User: The target is a DUF503 domain-containing protein.

Target sequence: MYAAALRLEIRIPEARSLKDKRRIVKGLMGSLAGAFPVAVSEVGFQDQWQRATLGAALVAPQAGQLERIIHSVQHALRERPDIELLEVGISYLEER

Starting minibinder: GSEDDEENEEIFEEIIKILFKAAKEVKENGDVDALEKAEEKAKDLAKGGDDNLKSFVKSAAKKIKAALKQ

Co-folded model of the target and the binder:
């Protein structure tokens, strides 16, 4: 088993209220969890309407599959017209 | 970002550490209880943060369990 955690820093330039931002972020997290074998949560900037930090956990039976999932998540985020991906932090489960 | 953001991120990172370590113990040592114990500990940690962290713990543990069956 191979695992990684992602820290995703995003901006939501078209959000016009905190309620609007939360709707967009909830939809984004639902999309990721539905398309990929990931668990995701909002972990930062929860009171700002144009910023969010998302945390995600990914697991795969093979290292190549883990890397493809990481790449696909980043690609899906960069393809969304309603968000701007500012930074991706990746932490792998330590190997011996 | 505020101190609340930093605290939530620290709790998230600790949850990840605990769950991933337990998953490794199940995979390598057959310690089938390790993940269940880790999930309970992670839920306790999540109480120090936003409510969505509890839901994250349950979701992450479920994904890990599914991956361990493959």
């Amino acid at each position: 088993m191979y695992a990684a955690a992602l820290r995703l820093e995003i901006r939501i330039p078209e959000a016009r209220s905190l309620k609007d931002k939360r709707r967009i972020v909830k939809g984004l997290m639902g999309s990721l969890a539905g398309a990929f074998p990931v668990a995701v949560s909002e972990v930062g900037f929860q009171d700002q309407w144009q910023r969010a930090t998302l945390g995600a956990a990914l697991v795969a039976p093979q290292a190549g599959q883990l890397e493809r999932i990481i790449h696909s998540v980043q690609h899906a985020l960069r393809e969304r017209p309603d968000i701007e991906l500012l930074e991706v932090g990746i932490s792998y489960l330590e190997e011996r | 970002g505020s101190e609340d953001d930093e605290e939530n991120e620290e709790i998230f990172e600790e949850i990840i550490k605990i769950l991933f370590k337990a998953a490794k113990e199940v995979k390598e040592n057959g310690d089938v209880d390790a993940l269940e114990k880790a999930e309970e500990k992670a839920k306790d940690l999540a109480k120090g943060g936003d409510d969505n962290l509890k839901s994250f713990v349950k979701s992450a543990a479920k994904k890990i369990k599914a991956a361990l069956k493959q």

Reply: Every structure and every effect on binding discussed here is computed, not measured.

User: How does Phe20Leu + Ala23Gln + Lys24Arg in the binder's first helix fare?

Reply: It ranks far lower than the start. Originally, Phe20 covers the target's Ala3, Ala4, Ala57 and Leu93, Ala23 meets target Met1, and Lys24 makes little contact. The variant cannot be placed reliably, so its contacts cannot explain the drop.

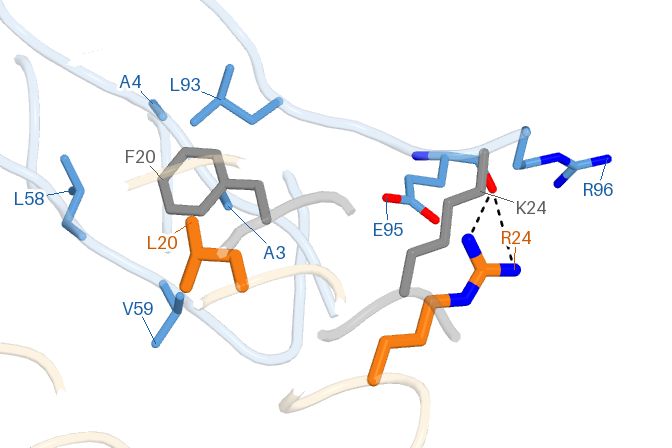
Phe20Leu and Lys24Arg near target Ala3, Leu93 and Glu95, with old side chains gray, new ones orange and target residues blue. These views use one predicted model apiece and draw its polar contacts as dashes; the text follows the consensus of the predictions, so the two can differ.

User: What about Leu53Tyr + Ala67Tyr in the third helix?

Reply: The pair is predicted to destabilize the complex greatly. Tyr53 rests on target Val43, which leucine only grazes, and Tyr67 extends from target Val59 to Met1, Ala60 and Pro61. However, binder Glu9 leaves Val43, and binder Asp50 loses its hydrogen bond to target Gln46. The bulky rings may disturb the overall fit.

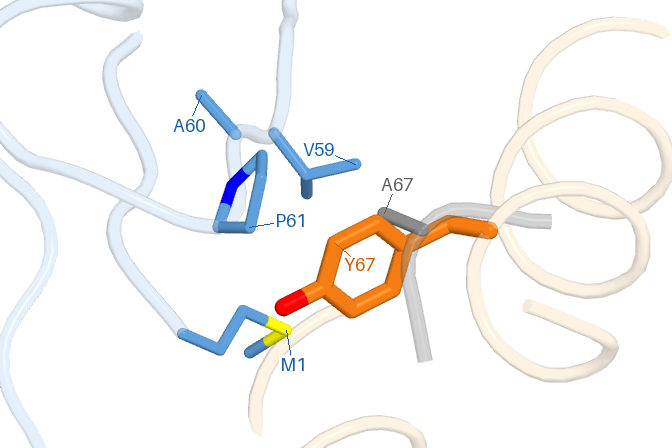
Ala67Tyr beside target Met1, Val59, Ala60 and Pro61.

User: And Asn8Gln + Asp50Phe + Phe56Ser?

Reply: This ranks far worse, with no dependable binding geometry. It removes the loop's Asp50 hydrogen bond and the third helix's Phe56 ring, which lies across target Ala39, Val40, Ser41 and Ala57. Serine probably cannot cover those strand residues, though its effect is not isolated.

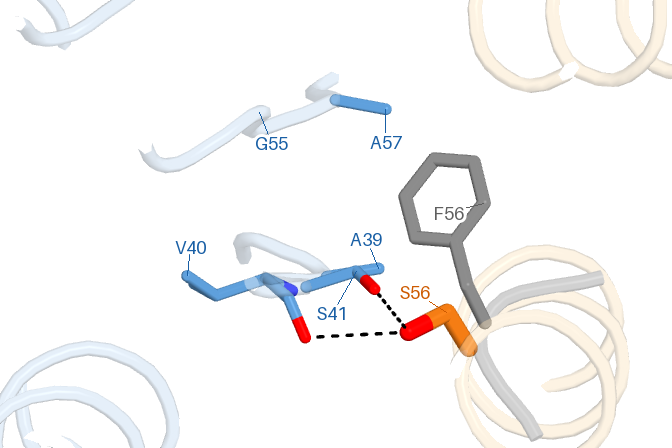
Phe56Ser beside target Ala39, Val40, Ser41 and Ala57.

User: What does Ile16Val + Lys24Arg + Ala67Val do?

Reply: It ranks higher and becomes the incumbent, the design that subsequent replacements build on. In the first helix, position 16 trades target Ala5 for Leu93, while Arg24 reaches target Glu95 and Arg96, hydrogen bonding to the latter's backbone. Val67 adds target Met1, Ala60 and Pro61, as tyrosine does, but with less bulk. Any of these could contribute.

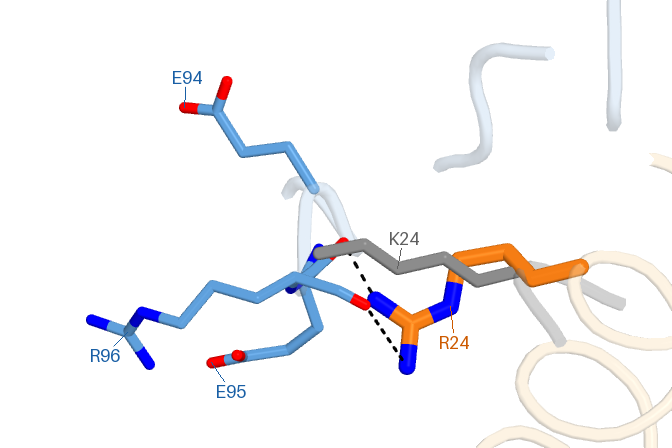
Lys24Arg near target Glu94, Glu95 and Arg96.

User: How about Arg24His + Phe56Trp + Ala60Ile?

Reply: By the model, it is far less likely to bind. His24 loses arginine's backbone hydrogen bond. Trp56 keeps phenylalanine's partners and bonds to the backbone of target Ala39, while Ile60, a helical turn away, engages target Ala39 and Ala57. Enlarging both neighbors may crowd this patch.

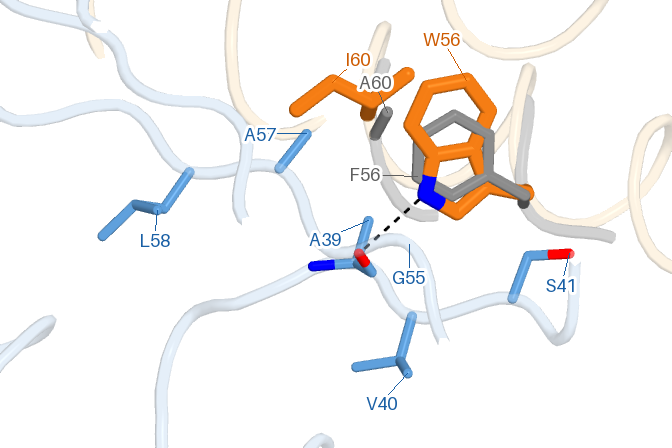
Phe56Trp and Ala60Ile against target Ala39, Ser41 and Ala57.

User: And Leu53Phe + Phe56Gln + Ala60Gly?

Reply: It ranks far below the incumbent, and its placement is uncertain. Binder Leu53 and Ala60 offer little contact to lose, but Phe56 gives up its broad nonpolar face. That loss, or glycine's tendency to loosen helices, could be responsible.

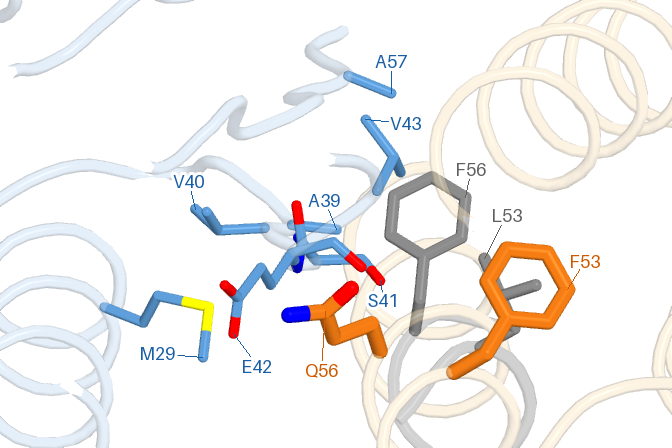
Phe56Gln and Leu53Phe, overlaid on the earlier design's pose, near target Ala39, Ser41 and Val43.

User: What happens with Phe12Leu + Leu68Glu?

Reply: The ranking is about the same, so the incumbent stays. In the first helix, Leu12 keeps target Val43 and Gly55 but loses Ala56. Near the binder's end, Glu68 largely lets go of target Met1. Neither lost contact appears essential.

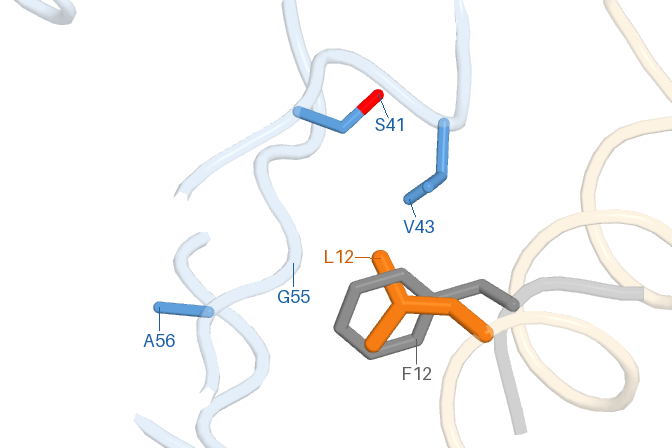
Phe12Leu beside target Val43, Gly55 and Ala56.

User: And with Asn52Ser + Ala60Leu?

Reply: These third-helix replacements are predicted to stabilize the complex, and both carry forward. The incumbent's Asn52 only brushes target Ser41 and Glu42, whereas Ser52 hydrogen bonds to Ser41 and the Glu42 backbone. Leu60 reaches target Ala57, which alanine does not. A short hydroxyl group seems to suit the polar spot and a longer hydrocarbon the nonpolar one, though their shares are unclear.

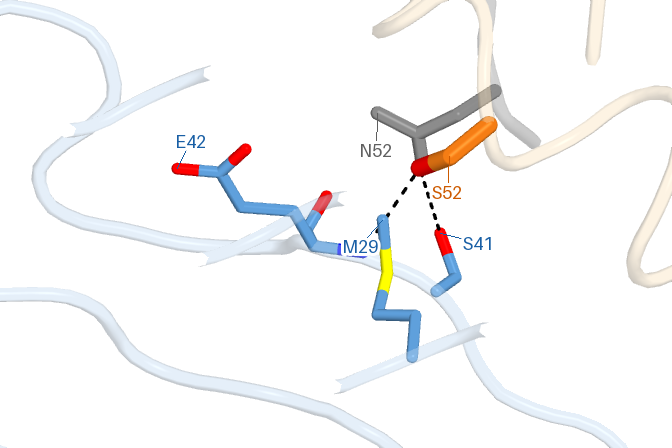
Asn52Ser near target Met29, Ser41 and Glu42.

User: How does Glu9Met + Phe12Tyr + Arg24Tyr compare?

Reply: It ranks roughly level and is not kept. In the first helix, Met9 removes a negative charge near the target's own Glu9 and touches target Arg7 and Val43. Tyr12 hydrogen bonds to the target backbone at Leu6 and Ala56, and Tyr24 retains target Glu95. The new bonds may merely repay the cost of taking a hydroxyl out of water.

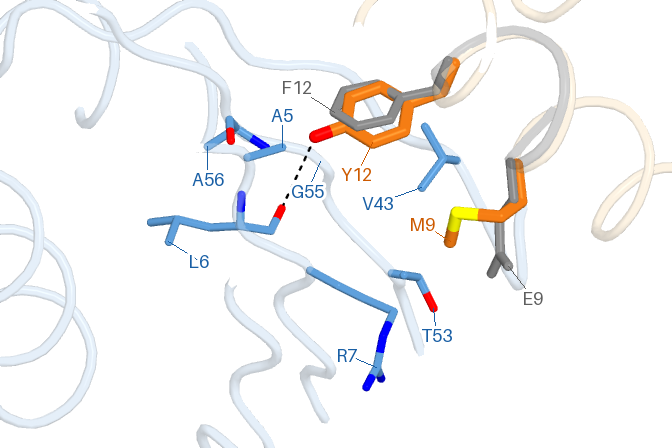
Phe12Tyr and Glu9Met near target Leu6, Arg7, Val43 and Ala56.

User: What about Gly1Ser + Ser52Asn?

Reply: Predicted stability hardly changes, and the incumbent remains. At the binder's tip, Ser1 bonds through its backbone to target Asp47, while Asn52 forfeits serine's hydrogen bonds. The effects may cancel, or both may be small.

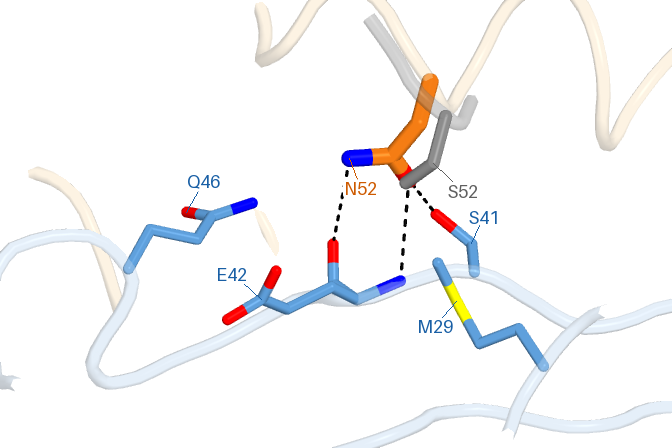
Ser52Asn near target Ser41, Glu42 and Gln46.

User: And Phe12Ile + Phe20Tyr + Phe56Ile?

Reply: This variant ranks far lower, and no trustworthy arrangement emerges. The incumbent's rings cover target strands around Val43, Ala3 and Ala39, respectively. Branched isoleucines may cover them poorly, and tyrosine brings a hydroxyl to a nonpolar patch, but the causes cannot be separated.

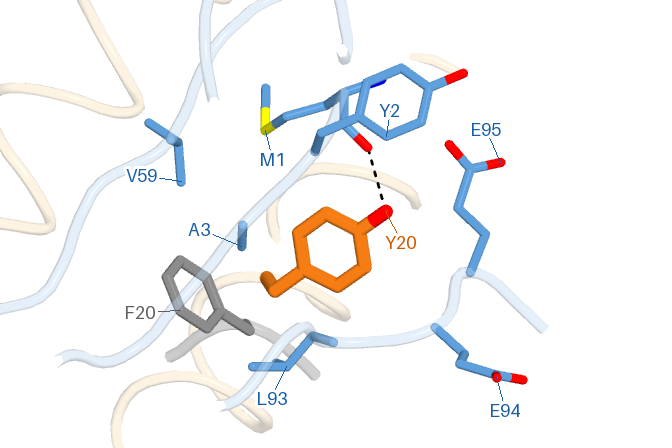
Phe20Tyr near target Ala3, Val59 and Leu93.

User: What does Phe12Ile + Phe56His give?

Reply: A design much less likely to bind, according to the model. Even with binder Phe20 intact, its position on the target is unresolved. Histidine is smaller and more polar than Phe56 and may suit target Ala39 and Ala57 poorly, though Ile12 could also hurt.

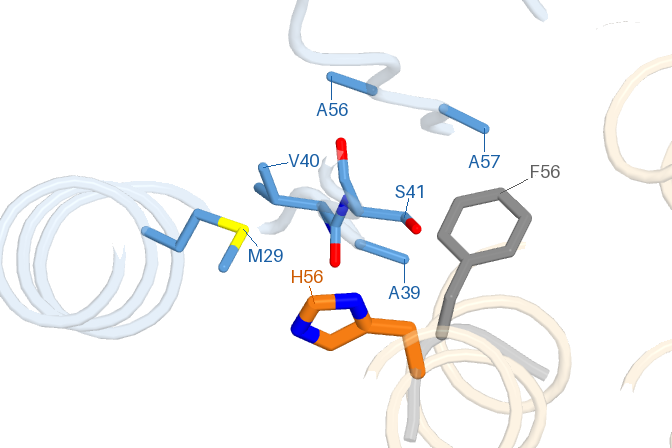
Phe56His, overlaid on the earlier design's pose, near target Ala39, Ser41 and Ala57.

User: How about Asn8Phe + Asp50His + Phe56Tyr?

Reply: It ranks worse. In the first helix, Phe8 keeps target Val43 and adds Gln46. His50 retains Gln46 while removing a negative charge near target Glu42, and Tyr56 keeps all of phenylalanine's partners. These contacts do not explain the decline.

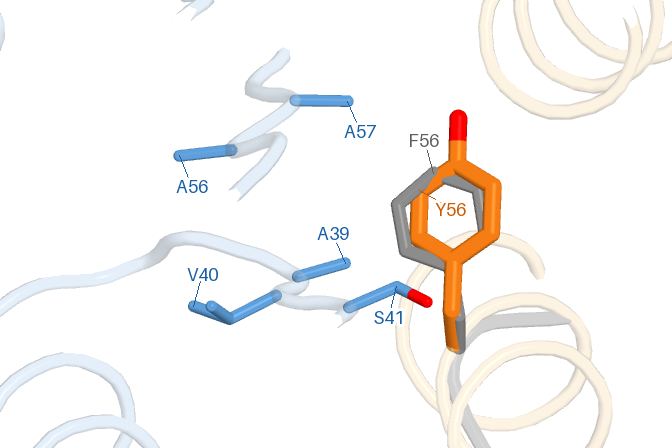
Phe56Tyr against target Ala39, Val40, Ser41 and Ala57.

User: And Asp5Tyr + Ser59Phe + Lys63Pro?

Reply: The prediction is a strongly destabilized complex. In the first helix, Tyr5 spreads along the target loop, shifting its backbone hydrogen bond partner from Phe45 to Asp47. Phe59 meets target Ala39, as serine does, but Pro63 loses lysine's hold on target Pro37 and Val38. Proline lacks a backbone hydrogen bond donor and may distort the third helix.

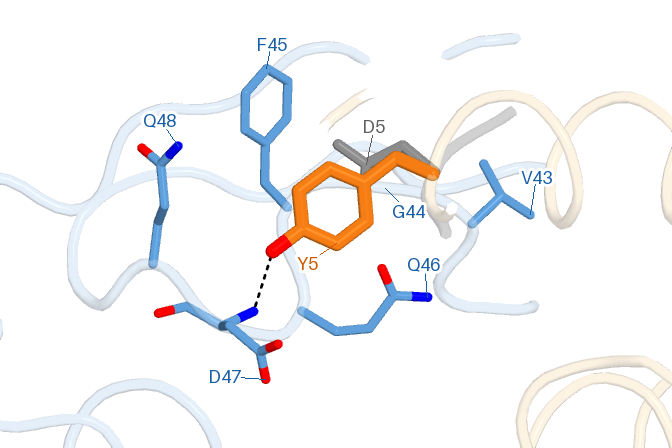
Asp5Tyr beside target Gly44, Phe45, Gln46 and Asp47.

User: How does Glu9Asn + Phe12His + Phe56Glu fare?

Reply: It ranks far lower and is dropped. Asn9 trades target Val43 for Arg7, and His12 keeps phenylalanine's partners. Glu56 loses target Ala57 and hydrogen bonds to target Ser41, while binder Ser52 loses its own bond there. Burying a charge on this largely nonpolar patch is probably costly.

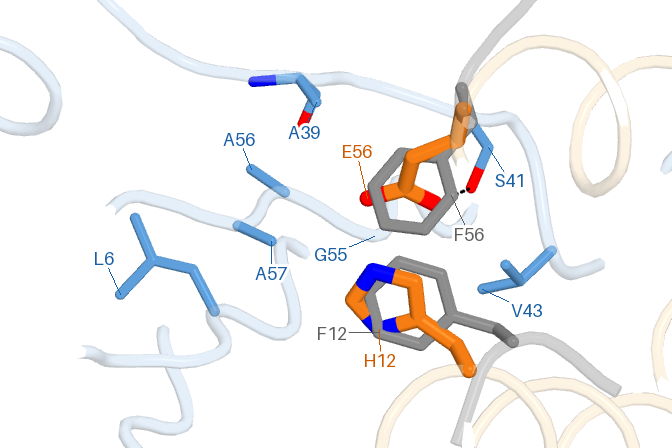
Phe12His and Phe56Glu near target Ala39, Ser41, Val43 and Gly55.

User: What about Gly1Ser + Phe20Val + Lys63Asn?

Reply: It ranks better and becomes the incumbent. Ser1 again bonds to target Asp47. Val20 keeps target Ala3 but releases Leu93, and Asn63 keeps target Pro37 but releases Val38. Meanwhile, binder Arg24 gains hydrogen bonds to the target backbone at Met1 and Leu93. The smaller valine may let arginine settle there, although no variant tests it alone.

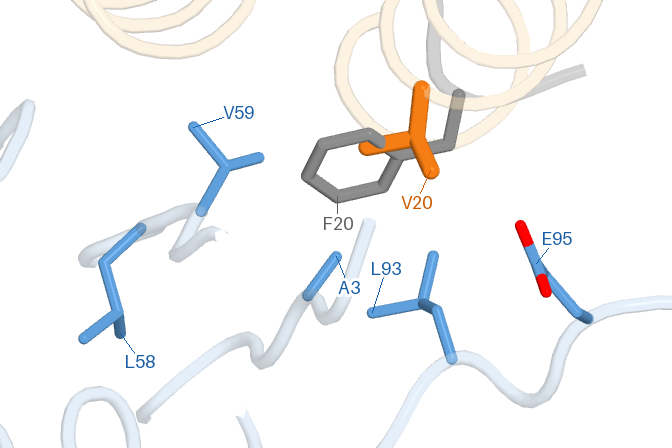
Phe20Val near target Ala3, Val59 and Leu93.

User: What does Asp50Met + Ile64Thr do?

Reply: It ranks about equally and is not adopted. Met50 removes the like charge beside target Glu42 and lies against Glu42, Val43 and Gln46. In the third helix, Thr64 mostly loses isoleucine's contact with target Val59. Gain and loss may balance.

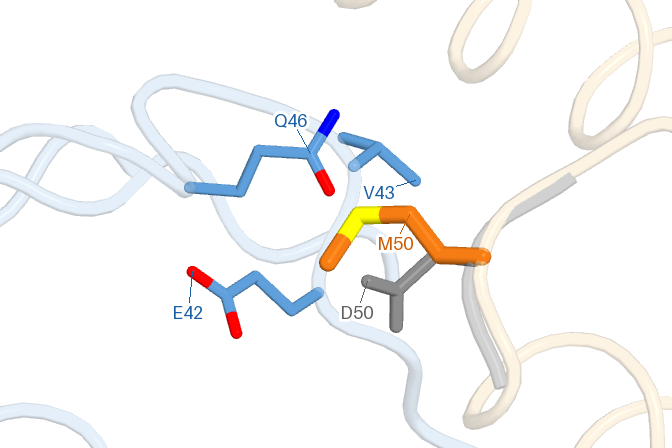
Asp50Met beside target Glu42, Val43 and Gln46.

User: And Glu9Trp + Arg24His + Ser52Gln?

Reply: Binding is less likely, by the model. Trp9 adds target Leu6 and Arg7, but His24 loses arginine's backbone hydrogen bonds and its salt bridge to target Glu95. Gln52 keeps the bond to target Glu42 but loses Ser41. The added nonpolar contact apparently does not offset the polar losses.

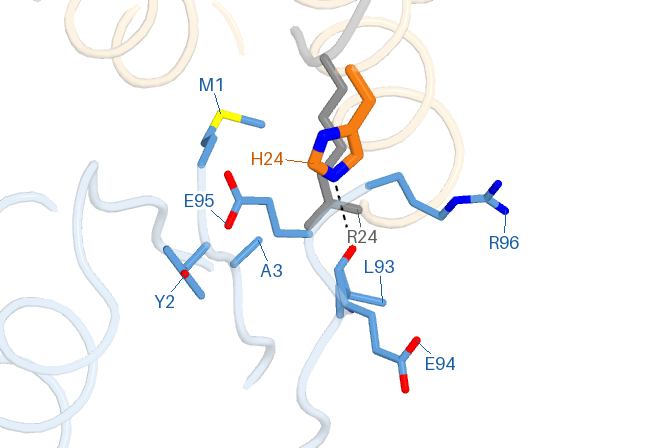
Arg24His near target Met1, Leu93 and Glu95.

User: How about Phe12Ile + Lys27Phe + Asp50Asn?

Reply: It ranks lower. Ile12 holds target Val43 but loses Gly55 and Ala56, Phe27 in the first helix finds no lasting partner, and Asn50 only skims target Gln46. Every variant with Ile12 falls, suggesting a poor fit, although other replacements always accompany it.

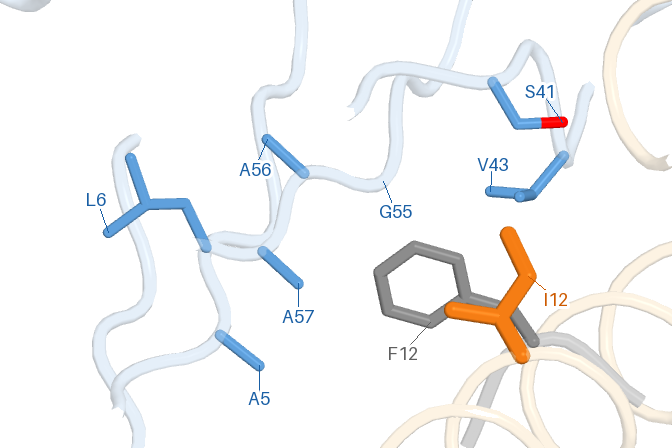
Phe12Ile beside target Val43, Gly55 and Ala56.

User: Which design is best overall?

Reply: The incumbent, carrying Gly1Ser + Ile16Val + Phe20Val + Lys24Arg + Asn52Ser + Ala60Leu + Lys63Asn + Ala67Val. It ranks far higher than the start, with a confidently predicted interface.

Final sequence: SSEDDEENEEIFEEIVKILVKAAREVKENGDVDALEKAEEKAKDLAKGGDDSLKSFVKSLAKNIKAVLKQ

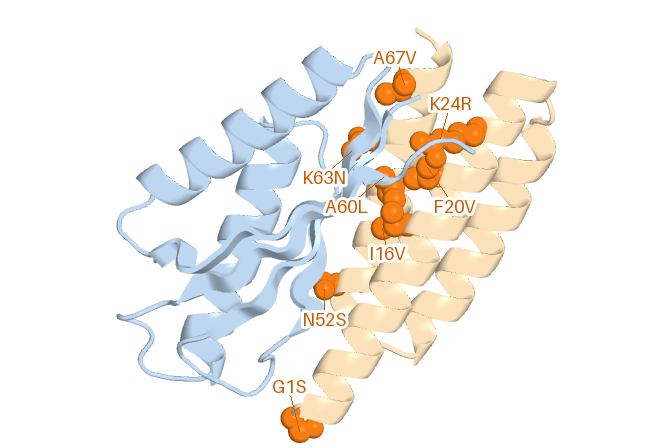
The final complex, with the target pale blue, the binder pale orange and side chains that differ from the start as orange spheres.

User: What does this target want from a binder?

Reply: The predictions favor two helices laying nonpolar side chains across the target's strands, though the evidence comes from grouped replacements. Binder Phe56 covers target Ala39 to Ser41 and Ala57, and every variant replacing it ranks lower. Binder position 12, over target Val43 and Gly55, appears to accept phenylalanine, leucine or tyrosine. Valines at binder positions 16, 20 and 67, with Leu60, extend that surface.

At the edges, the predictions favor binder Arg24 for reaching the target's backbone and Glu95, and a small polar residue such as Ser52 beside target Ser41 and Glu42. They argue against replacing Phe56, putting isoleucine at 12 or histidine at 24, and adding proline, glycine or several bulky side chains to the third helix.